A phenylalanine near the C terminus of the bacterial repressor KorC was the most distinctive residue of the site studied here, an aromatic ring on a loop just beyond a pair of aspartates. A 90-residue minibinder against this site was varied by a script, each variant being compared with the best design so far, termed the baseline. All structures and binding outcomes came from prediction, and none was measured.

The target sequence was: MIDVRPDCLLPADQGWQQPTPDEVRAVLKAADMTGGSASKFLGLSNTRVIRRWTGGDDQIPYSAWALLCAAAGLGNIWEHQNDDFSG

The starting binder sequence was: MSDFAKYISKDKIIYRLKVIAVMAEKKGKSSGSKKALKLAKFLNGEIDSIEKKGEITDDQIKSAAKTLEKAGNPPLSETAKEFKKVLEKS

Co-folded model of the target and the binder:
Amino acid sequence: MIDVRPDCLLPADQGWQQPTPDEVRAVLKAADMTGGSASKFLGLSNTRVIRRWTGGDDQIPYSAWALLCAAAGLGNIWEHQNDDFSG
Amino acid sequence: MSDFAKYISKDKIIYRLKVIAVMAEKKGKSSGSKKALKLAKFLNGEIDSIEKKGEITDDQIKSAAKTLEKAGNPPLSETAKEFKKVLEKS
């Protein structure tokens, strides 16, 4: 199982929680990515950016996180929506 | 646009259920919707069962899809269709 909180899988404006370095590493593993392949996937010029996220030096931006989640098969987290429950 | 929906696999359905449950709980608490809280309670019970087993079964996917259809509205009914497609491909 992927060790990621469901609050990290929410749309950016609907209660999204910043993933921990451990959660970033878990999603990278689930996507079968190294720092090198993740850097290519995200269009980054330098794998150091990935290492800063997994090392806790920098917070991963929502857009990068969302793409990694999609690659890991967790869905398009920006599209996750529920019923309005008004009825 | 559901191009990425075809990438959901059987073993990833539990994470979608967790997201639905969290969002239903938040909506139920913020709006007072008993329907949302009831859905969240049901899904959390199913999630606990799946985690205890260590896997999701086809019967659990069917039960989840049926429950999401019974809730009846487009975001949940579309998710139910996605789950049914997983069953058709397995």
């Amino acid at each position: 199982m992927i060790d990621v909180r469901p609050d990290c899988l929410l749309p950016a404006d609907q209660g999204w929680q910043q993933p921990t370095p451990d959660e970033v590493r878990a999603v990278l593993k689930a996507a079968d990515m190294t720092g090198g392949s993740a850097s290519k996937f995200l269009g980054l010029s330098n794998t150091r950016v990935i290492r800063r996220w997994t090392g806790g030096d920098d917070q991963i931006p929502y857009s990068a996180w969302a793409l990694l989640c999609a690659a890991a098969g967790l869905g398009n987290i920006w599209e996750h929506q529920n019923d309005d429950f008004s009825g | 646009m559901s191009d990425f929906a075809k990438y959901i696999s059987k073993d990833k359905i539990i994470y979608r259920l967790k997201v639905i449950a969290v969002m239903a709980e938040k909506k139920g608490k913020s709006s007072g919707s008993k329907k949302a809280l009831k859905l969240a309670k049901f899904l959390n019970g199913e999630i606990d069962s799946i985690e205890k087993k260590g896997e999701i079964t086809d019967d659990q996917i069917k039960s989840a899809a049926k429950t999401l259809e019974k809730a009846g509205n487009p975001p949940l009914s579309e998710t139910a269709k996605e789950f049914k497609k997983v069953l058709e491909k397995s």

In the starting model, the binder's first helix lay across a largely nonpolar surface formed by target Met1, Ile2, Pro6, Leu9, Leu10 and Leu74, and reached target His80 to Asn82. Binder Ala24, Lys27, Lys35, Ala36 and Leu39 surrounded the target's Phe85, while binder Asn73, Pro75 and Leu76 met the stretch just before it.

The outcome of changing tyrosine 15 to isoleucine and leucine 76 to lysine was a large predicted loss of engagement. Binder Tyr15 had rested against target Ile2 and Leu74 and hydrogen-bonded to the Ile2 backbone, whereas Ile15 kept only Leu74. In the fourth helix, Lys76 exchanged packing against target Asn82, Asp83 and Phe85 for a hydrogen bond to the His80 backbone. The binder shifted, perhaps because both ends of the interface had loosened.

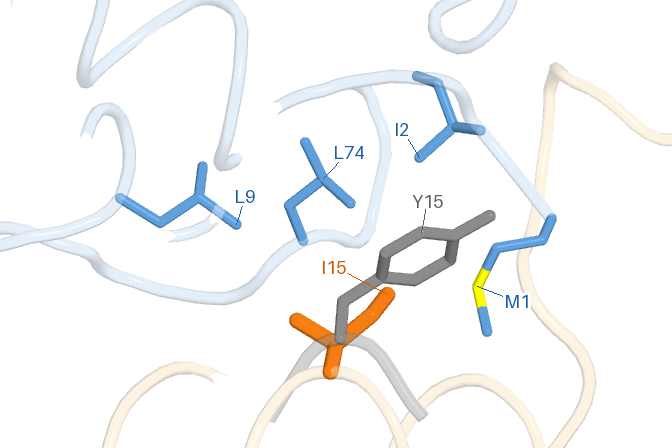
Tyrosine 15 to isoleucine, with the old side chain in gray, the new in orange, and target Met1, Ile2, Leu9 and Leu74 in blue. Each close-up shows one of several predicted models, with close polar atoms joined by dashes; the text follows the consensus of the predictions, so the two can differ.

Introducing valine 19 to leucine and proline 75 to arginine gave much looser predicted binding. Binder Val19 had contacted target Leu9 and His80, and binder Pro75 had lain against target Gln81 and Asn82. The variant could not be placed reliably, so crowding by leucine and loss of proline's rigidity both remained conjectures.

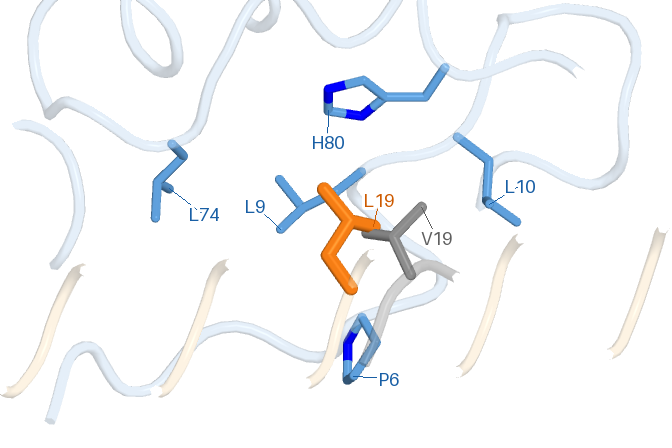
Valine 19 to leucine, among target Pro6, Leu9, Leu10, Leu74 and His80.

In the variant carrying arginine 16 to tyrosine and lysine 18 to isoleucine, computed binding was greatly diminished. These first-helix residues had leaned on target His80 and Pro6, respectively, and no dependable complex emerged without them. Their long, flexible side chains may have fitted where a ring or a branched chain could not.

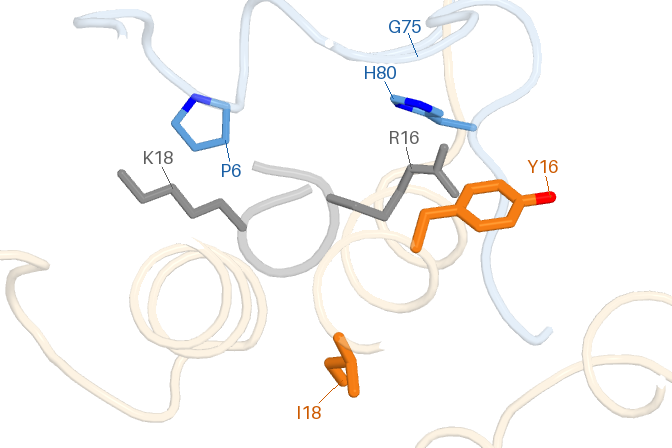
Arginine 16 to tyrosine and lysine 18 to isoleucine, superposed on the baseline pose near target Pro6 and His80.

Owing to arginine 16 to tyrosine together with valine 19 to asparagine, the modelled interaction was severely undermined. Both original residues had touched target His80, and the binder's position now became uncertain. A polar amide would plausibly be unwelcome beside target Leu9, although the tyrosine could equally have been responsible.

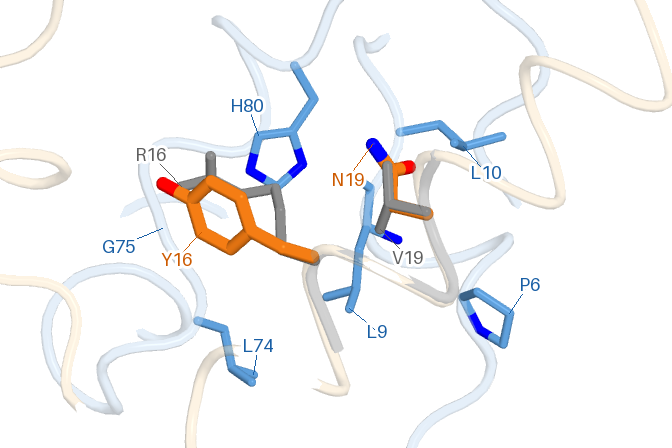
Valine 19 to asparagine and arginine 16 to tyrosine, overlaid on the baseline pose beside target Leu9, Leu74 and His80.

Predicted binding by the variant with arginine 16 to methionine and lysine 18 to threonine trailed far behind that of the baseline. No trustworthy arrangement replaced the contacts with target His80 and Pro6. Methionine retained length and flexibility, so the cause may have been the shorter threonine or the removal of positive charge facing an acidic target.

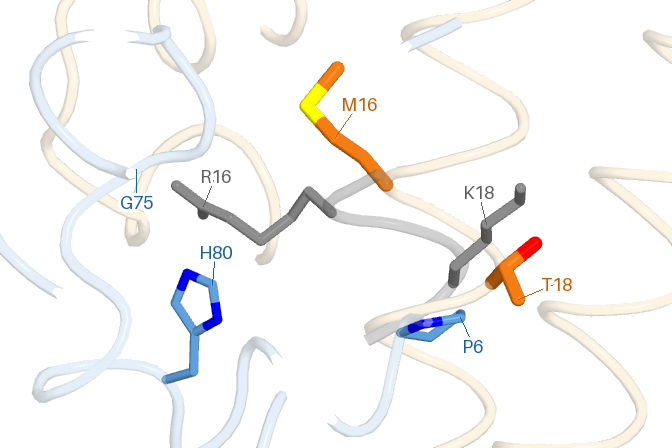
Arginine 16 to methionine and lysine 18 to threonine, with target Pro6, Gly75 and His80.

The result of glycine 54 to isoleucine was a large loss in predicted engagement, with no well-defined binding mode. Binder Gly54 lay in a loop and had no persistent contact with the target, so contacts did not explain this. Glycine can adopt backbone angles unfavorable for isoleucine, and the binder's fold may have relied on them.

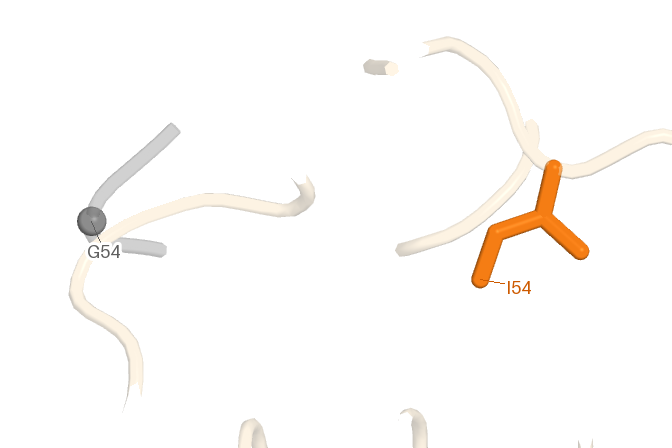
Glycine 54 to isoleucine, superposed on the baseline pose, with no target residue near enough to draw.

When isoleucine 20 to glutamate and leucine 39 to tyrosine were introduced, far looser binding was predicted, and the complex was poorly defined. The backbone of binder Ile20 had hydrogen-bonded to target Asn82, while Leu39, in the second helix, had supported target Phe85. A carboxylate near the acidic tail or a bulky ring crowding the phenylalanine could each have done harm.

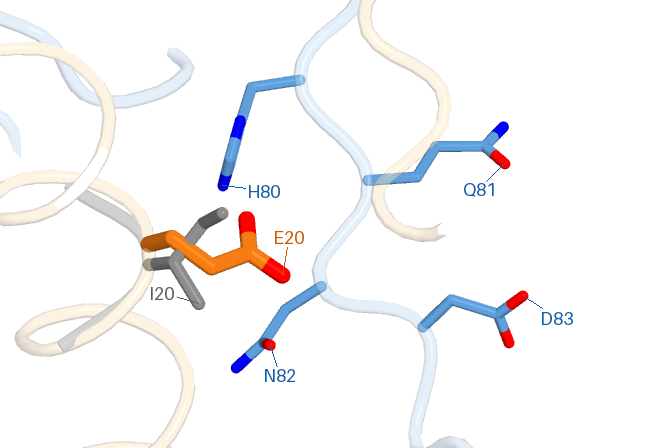
Isoleucine 20 to glutamate, alongside target His80, Gln81, Asn82 and Asp83.

With valine 19 to threonine and lysine 27 to arginine, modelled binding was sharply diminished. Binder Val19 had adjoined target Leu9 and His80, and binder Lys27 had flanked target Phe85, but the variant found no convincing placement. Threonine resembles valine in shape, suggesting that added polarity was costly, though the arginine's contribution could not be separated.

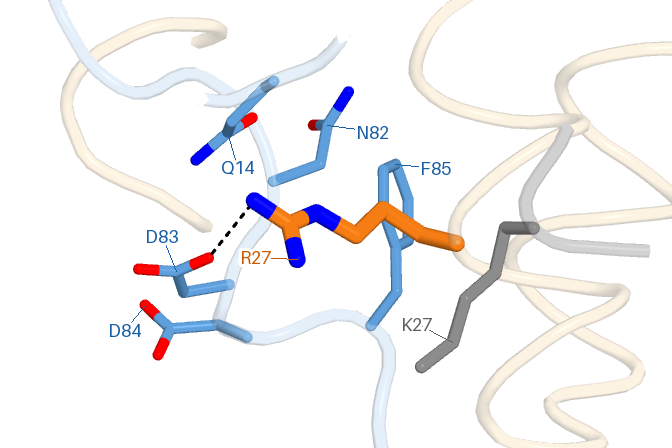
Lysine 27 to arginine, near target Gln14, Asp83, Asp84 and Phe85.

The replacement of methionine 1 to lysine left the predicted interaction essentially undisturbed. Neither residue at the binder's N terminus made lasting contact with the target, which probably explained the indifference. The starting design remained the baseline.

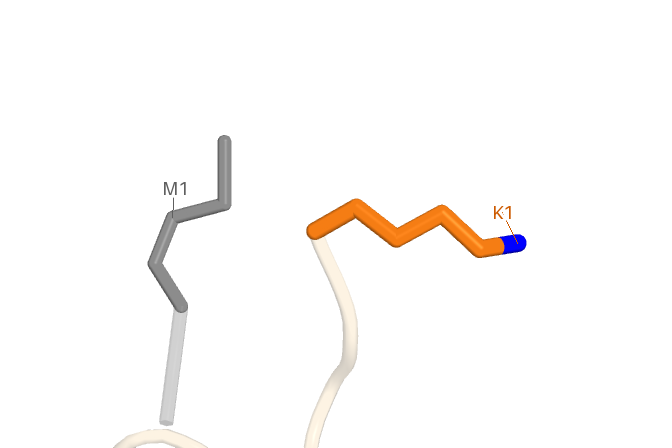
Methionine 1 to lysine, with the earlier binder overlaid on the new pose and no target residue within drawing range.

Computed binding by the variant with glycine 72 to histidine and asparagine 73 to glycine surpassed that of the baseline. In this binder loop, Asn73 had packed against and hydrogen-bonded to target Asp83, whereas Gly73 bonded to it through its own backbone. His72 only grazed the same aspartate, where Gly72 had made no regular contact. A main-chain bond may have held the target's tail more precisely than a mobile side chain, but neither replacement could be credited alone. Both were carried forward.

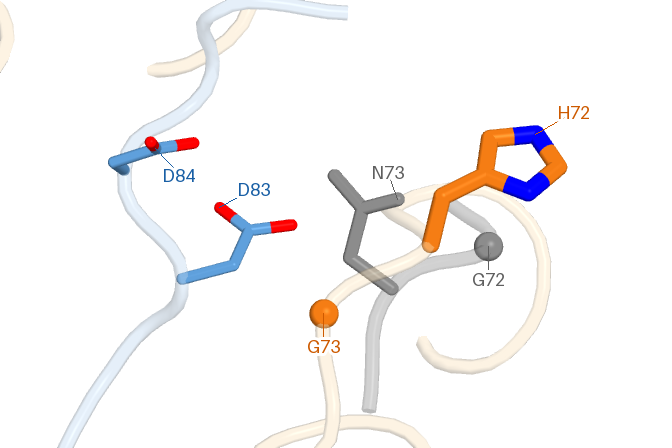
Asparagine 73 to glycine and glycine 72 to histidine, facing target Asp83 and Asp84.

The outcome of tyrosine 15 to alanine and glycine 73 to threonine was a heavy predicted loss relative to the new baseline. Binder Tyr15 had contacted target Met1, Ile2 and Leu74, but Ala15 merely brushed Leu74 and lacked the hydrogen bond to Ile2. Binder Thr73 gave up the bond to target Asp83. Binder Arg16 also moved from target His80 to Leu74, so the damage was probably spread across the interface.

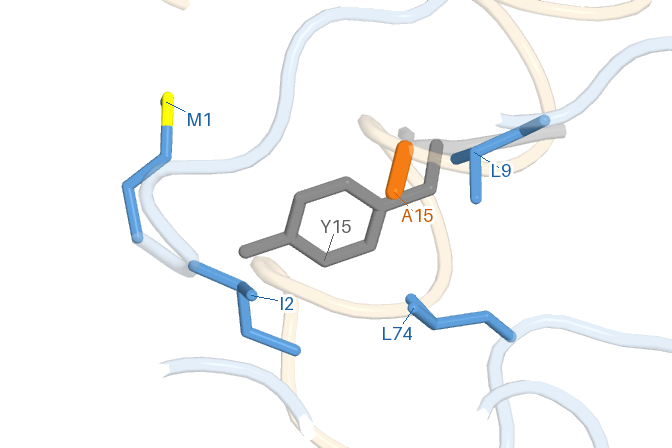
Tyrosine 15 to alanine, opposite target Met1, Ile2, Leu9 and Leu74.

Introducing tyrosine 15 to leucine and leucine 39 to glutamate produced much looser computed binding. Binder Leu15 packed against target Ile2, Pro6, Leu9 and Leu74 but made no hydrogen bond, and binder Glu39 scarcely reached target Phe85. The binder moved, its Asp11 engaging target Met1 and Ile2 while its Ile20 lost the bond to target Asn82. The new contacts apparently could not offset the missing bonds and a charge beside the aromatic ring.

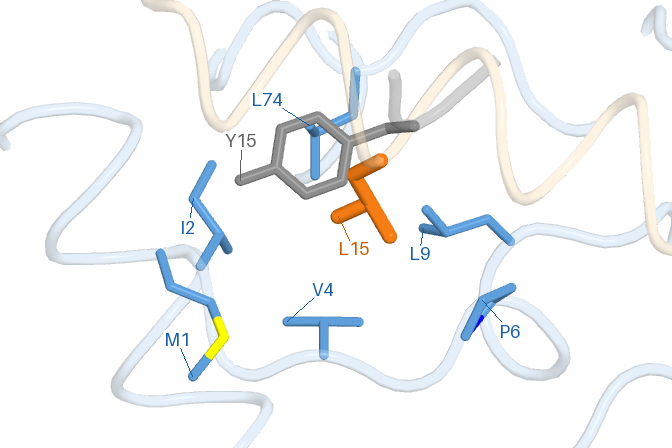
Tyrosine 15 to leucine, among target Ile2, Pro6, Leu9 and Leu74.

In the variant bearing lysine 26 to leucine and lysine 35 to arginine, predicted binding was greatly diminished. In the baseline, binder Lys26 formed a salt bridge with target Asp7, while binder Lys35 lay against target Phe85 and hydrogen-bonded to the Gly87 backbone. No reliable complex was obtained. Leucine cannot form an ion pair, which offered one explanation without excluding a role for the arginine.

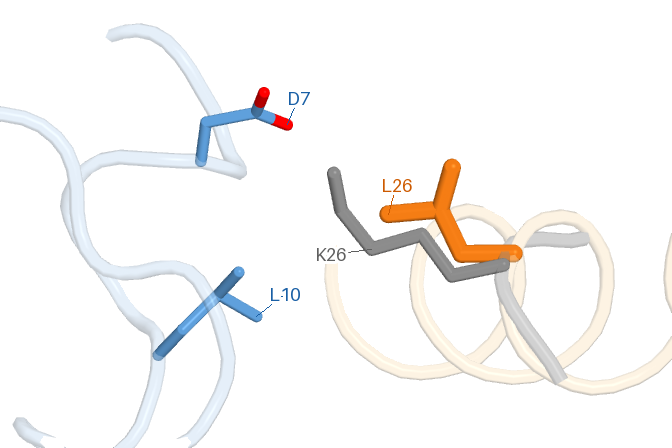
Lysine 26 to leucine, superposed on the baseline pose beside target Asp7 and Leu10.

As a result of isoleucine 14 to leucine and lysine 26 to leucine, the modelled interaction was strongly undermined. Binder Leu14 preserved the contact with target Met1, whereas binder Leu26 traded the bridge to target Asp7 for glancing contact with Leu10 and Gln14. The missing salt bridge, common to both Leu26 variants, was the likeliest cause, although binder Lys12 also parted from target Ile2.

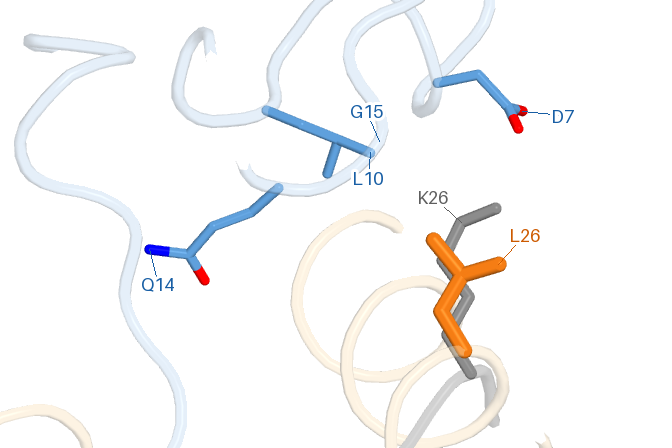
Lysine 26 to leucine, with target Asp7, Leu10, Gln14 and Gly15.

Predicted binding by the lysine 18 to glutamate variant fell far short of the baseline's. Binder Lys18 had rested on target Pro6, and this replacement alone left the binder without a credible position. Since target Asp7 follows that proline, a long, positive side chain may have suited the region, an inference consistent with the isoleucine and threonine variants.

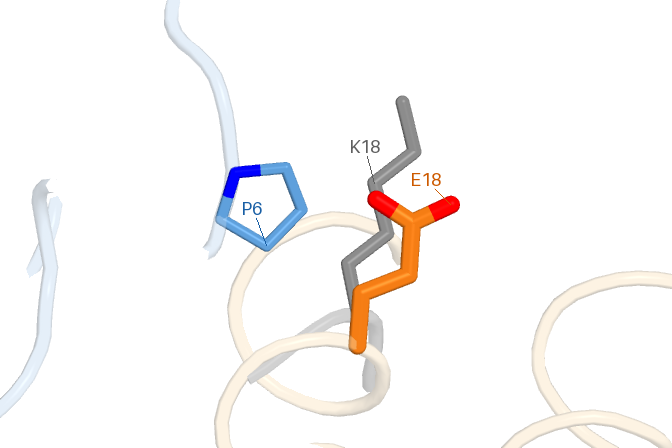
Lysine 18 to glutamate, next to target Pro6.

The outcome of lysine 27 to glutamine was an improvement in predicted engagement. Binder Lys27 had lain against target Asp84 and Phe85, whereas Gln27 hydrogen-bonded to the backbone of target Asp83. The backbone of binder Leu76 also gained a bond to that aspartate. Directional bonds seemed to secure the tail better than a nearby positive charge, which the earlier arginine had also carried. The replacement entered the baseline.

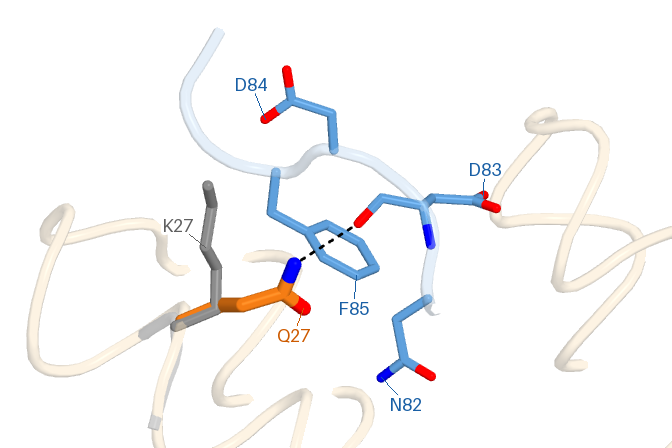
Lysine 27 to glutamine, beside target Asn82, Asp83, Asp84 and Phe85.

When tyrosine 15 to glutamate and leucine 76 to isoleucine were introduced, much looser binding was predicted, with no secure placement. Binder Tyr15 had covered target Met1, Ile2 and Leu74, and binder Leu76 had fitted against target Asn82, Asp83 and Phe85. A charge on the nonpolar patch, altered branching beside the tail, or both could have accounted for the loss.

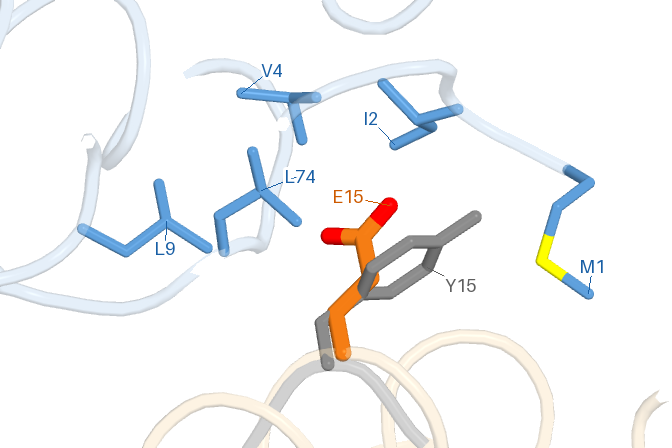
Tyrosine 15 to glutamate, overlaid on the baseline pose near target Met1, Ile2 and Leu74.

The best design therefore combined glycine 72 to histidine, asparagine 73 to glycine and lysine 27 to glutamine. Its interface was modelled with confidence, and its predicted binding far exceeded that of the start.

Its sequence was: MSDFAKYISKDKIIYRLKVIAVMAEKQGKSSGSKKALKLAKFLNGEIDSIEKKGEITDDQIKSAAKTLEKAHGPPLSETAKEFKKVLEKS

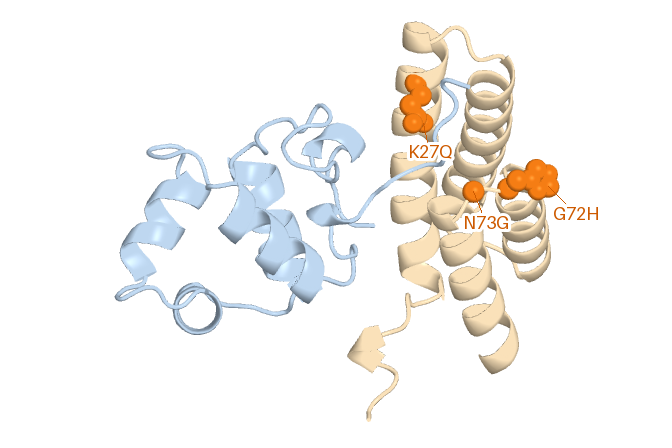
The whole final complex, with the target in pale blue, the binder in pale orange and side chains differing from the start as orange spheres.

Overall, the predictions favored a binder that covered KorC's nonpolar patch and fastened its acidic tail with hydrogen bonds. On the binder's first helix, this meant an aromatic hydrogen-bond donor at position 15, a compact nonpolar residue at 19, and long, positive side chains at 16, 18 and 26, the last paired with target Asp7. Binder Val22 and Met23 added packing but were never varied. Around target Asp83, the favored binder offered a neutral amide at 27 and backbone bonds from Gly73 and Leu76, while its Ser33, Lys35, Ala36, Leu39 and Leu76 enclosed target Phe85.

The predictions disfavored acidic residues at binder positions 15, 18, 20 and 39, changes in size or polarity at 19, removal of the salt bridge, and isoleucine in place of the loop glycine at 54. Of these preferences, only those at 18, 27 and 54 rested on single replacements, and the rest were inferred from paired changes and modelled contacts.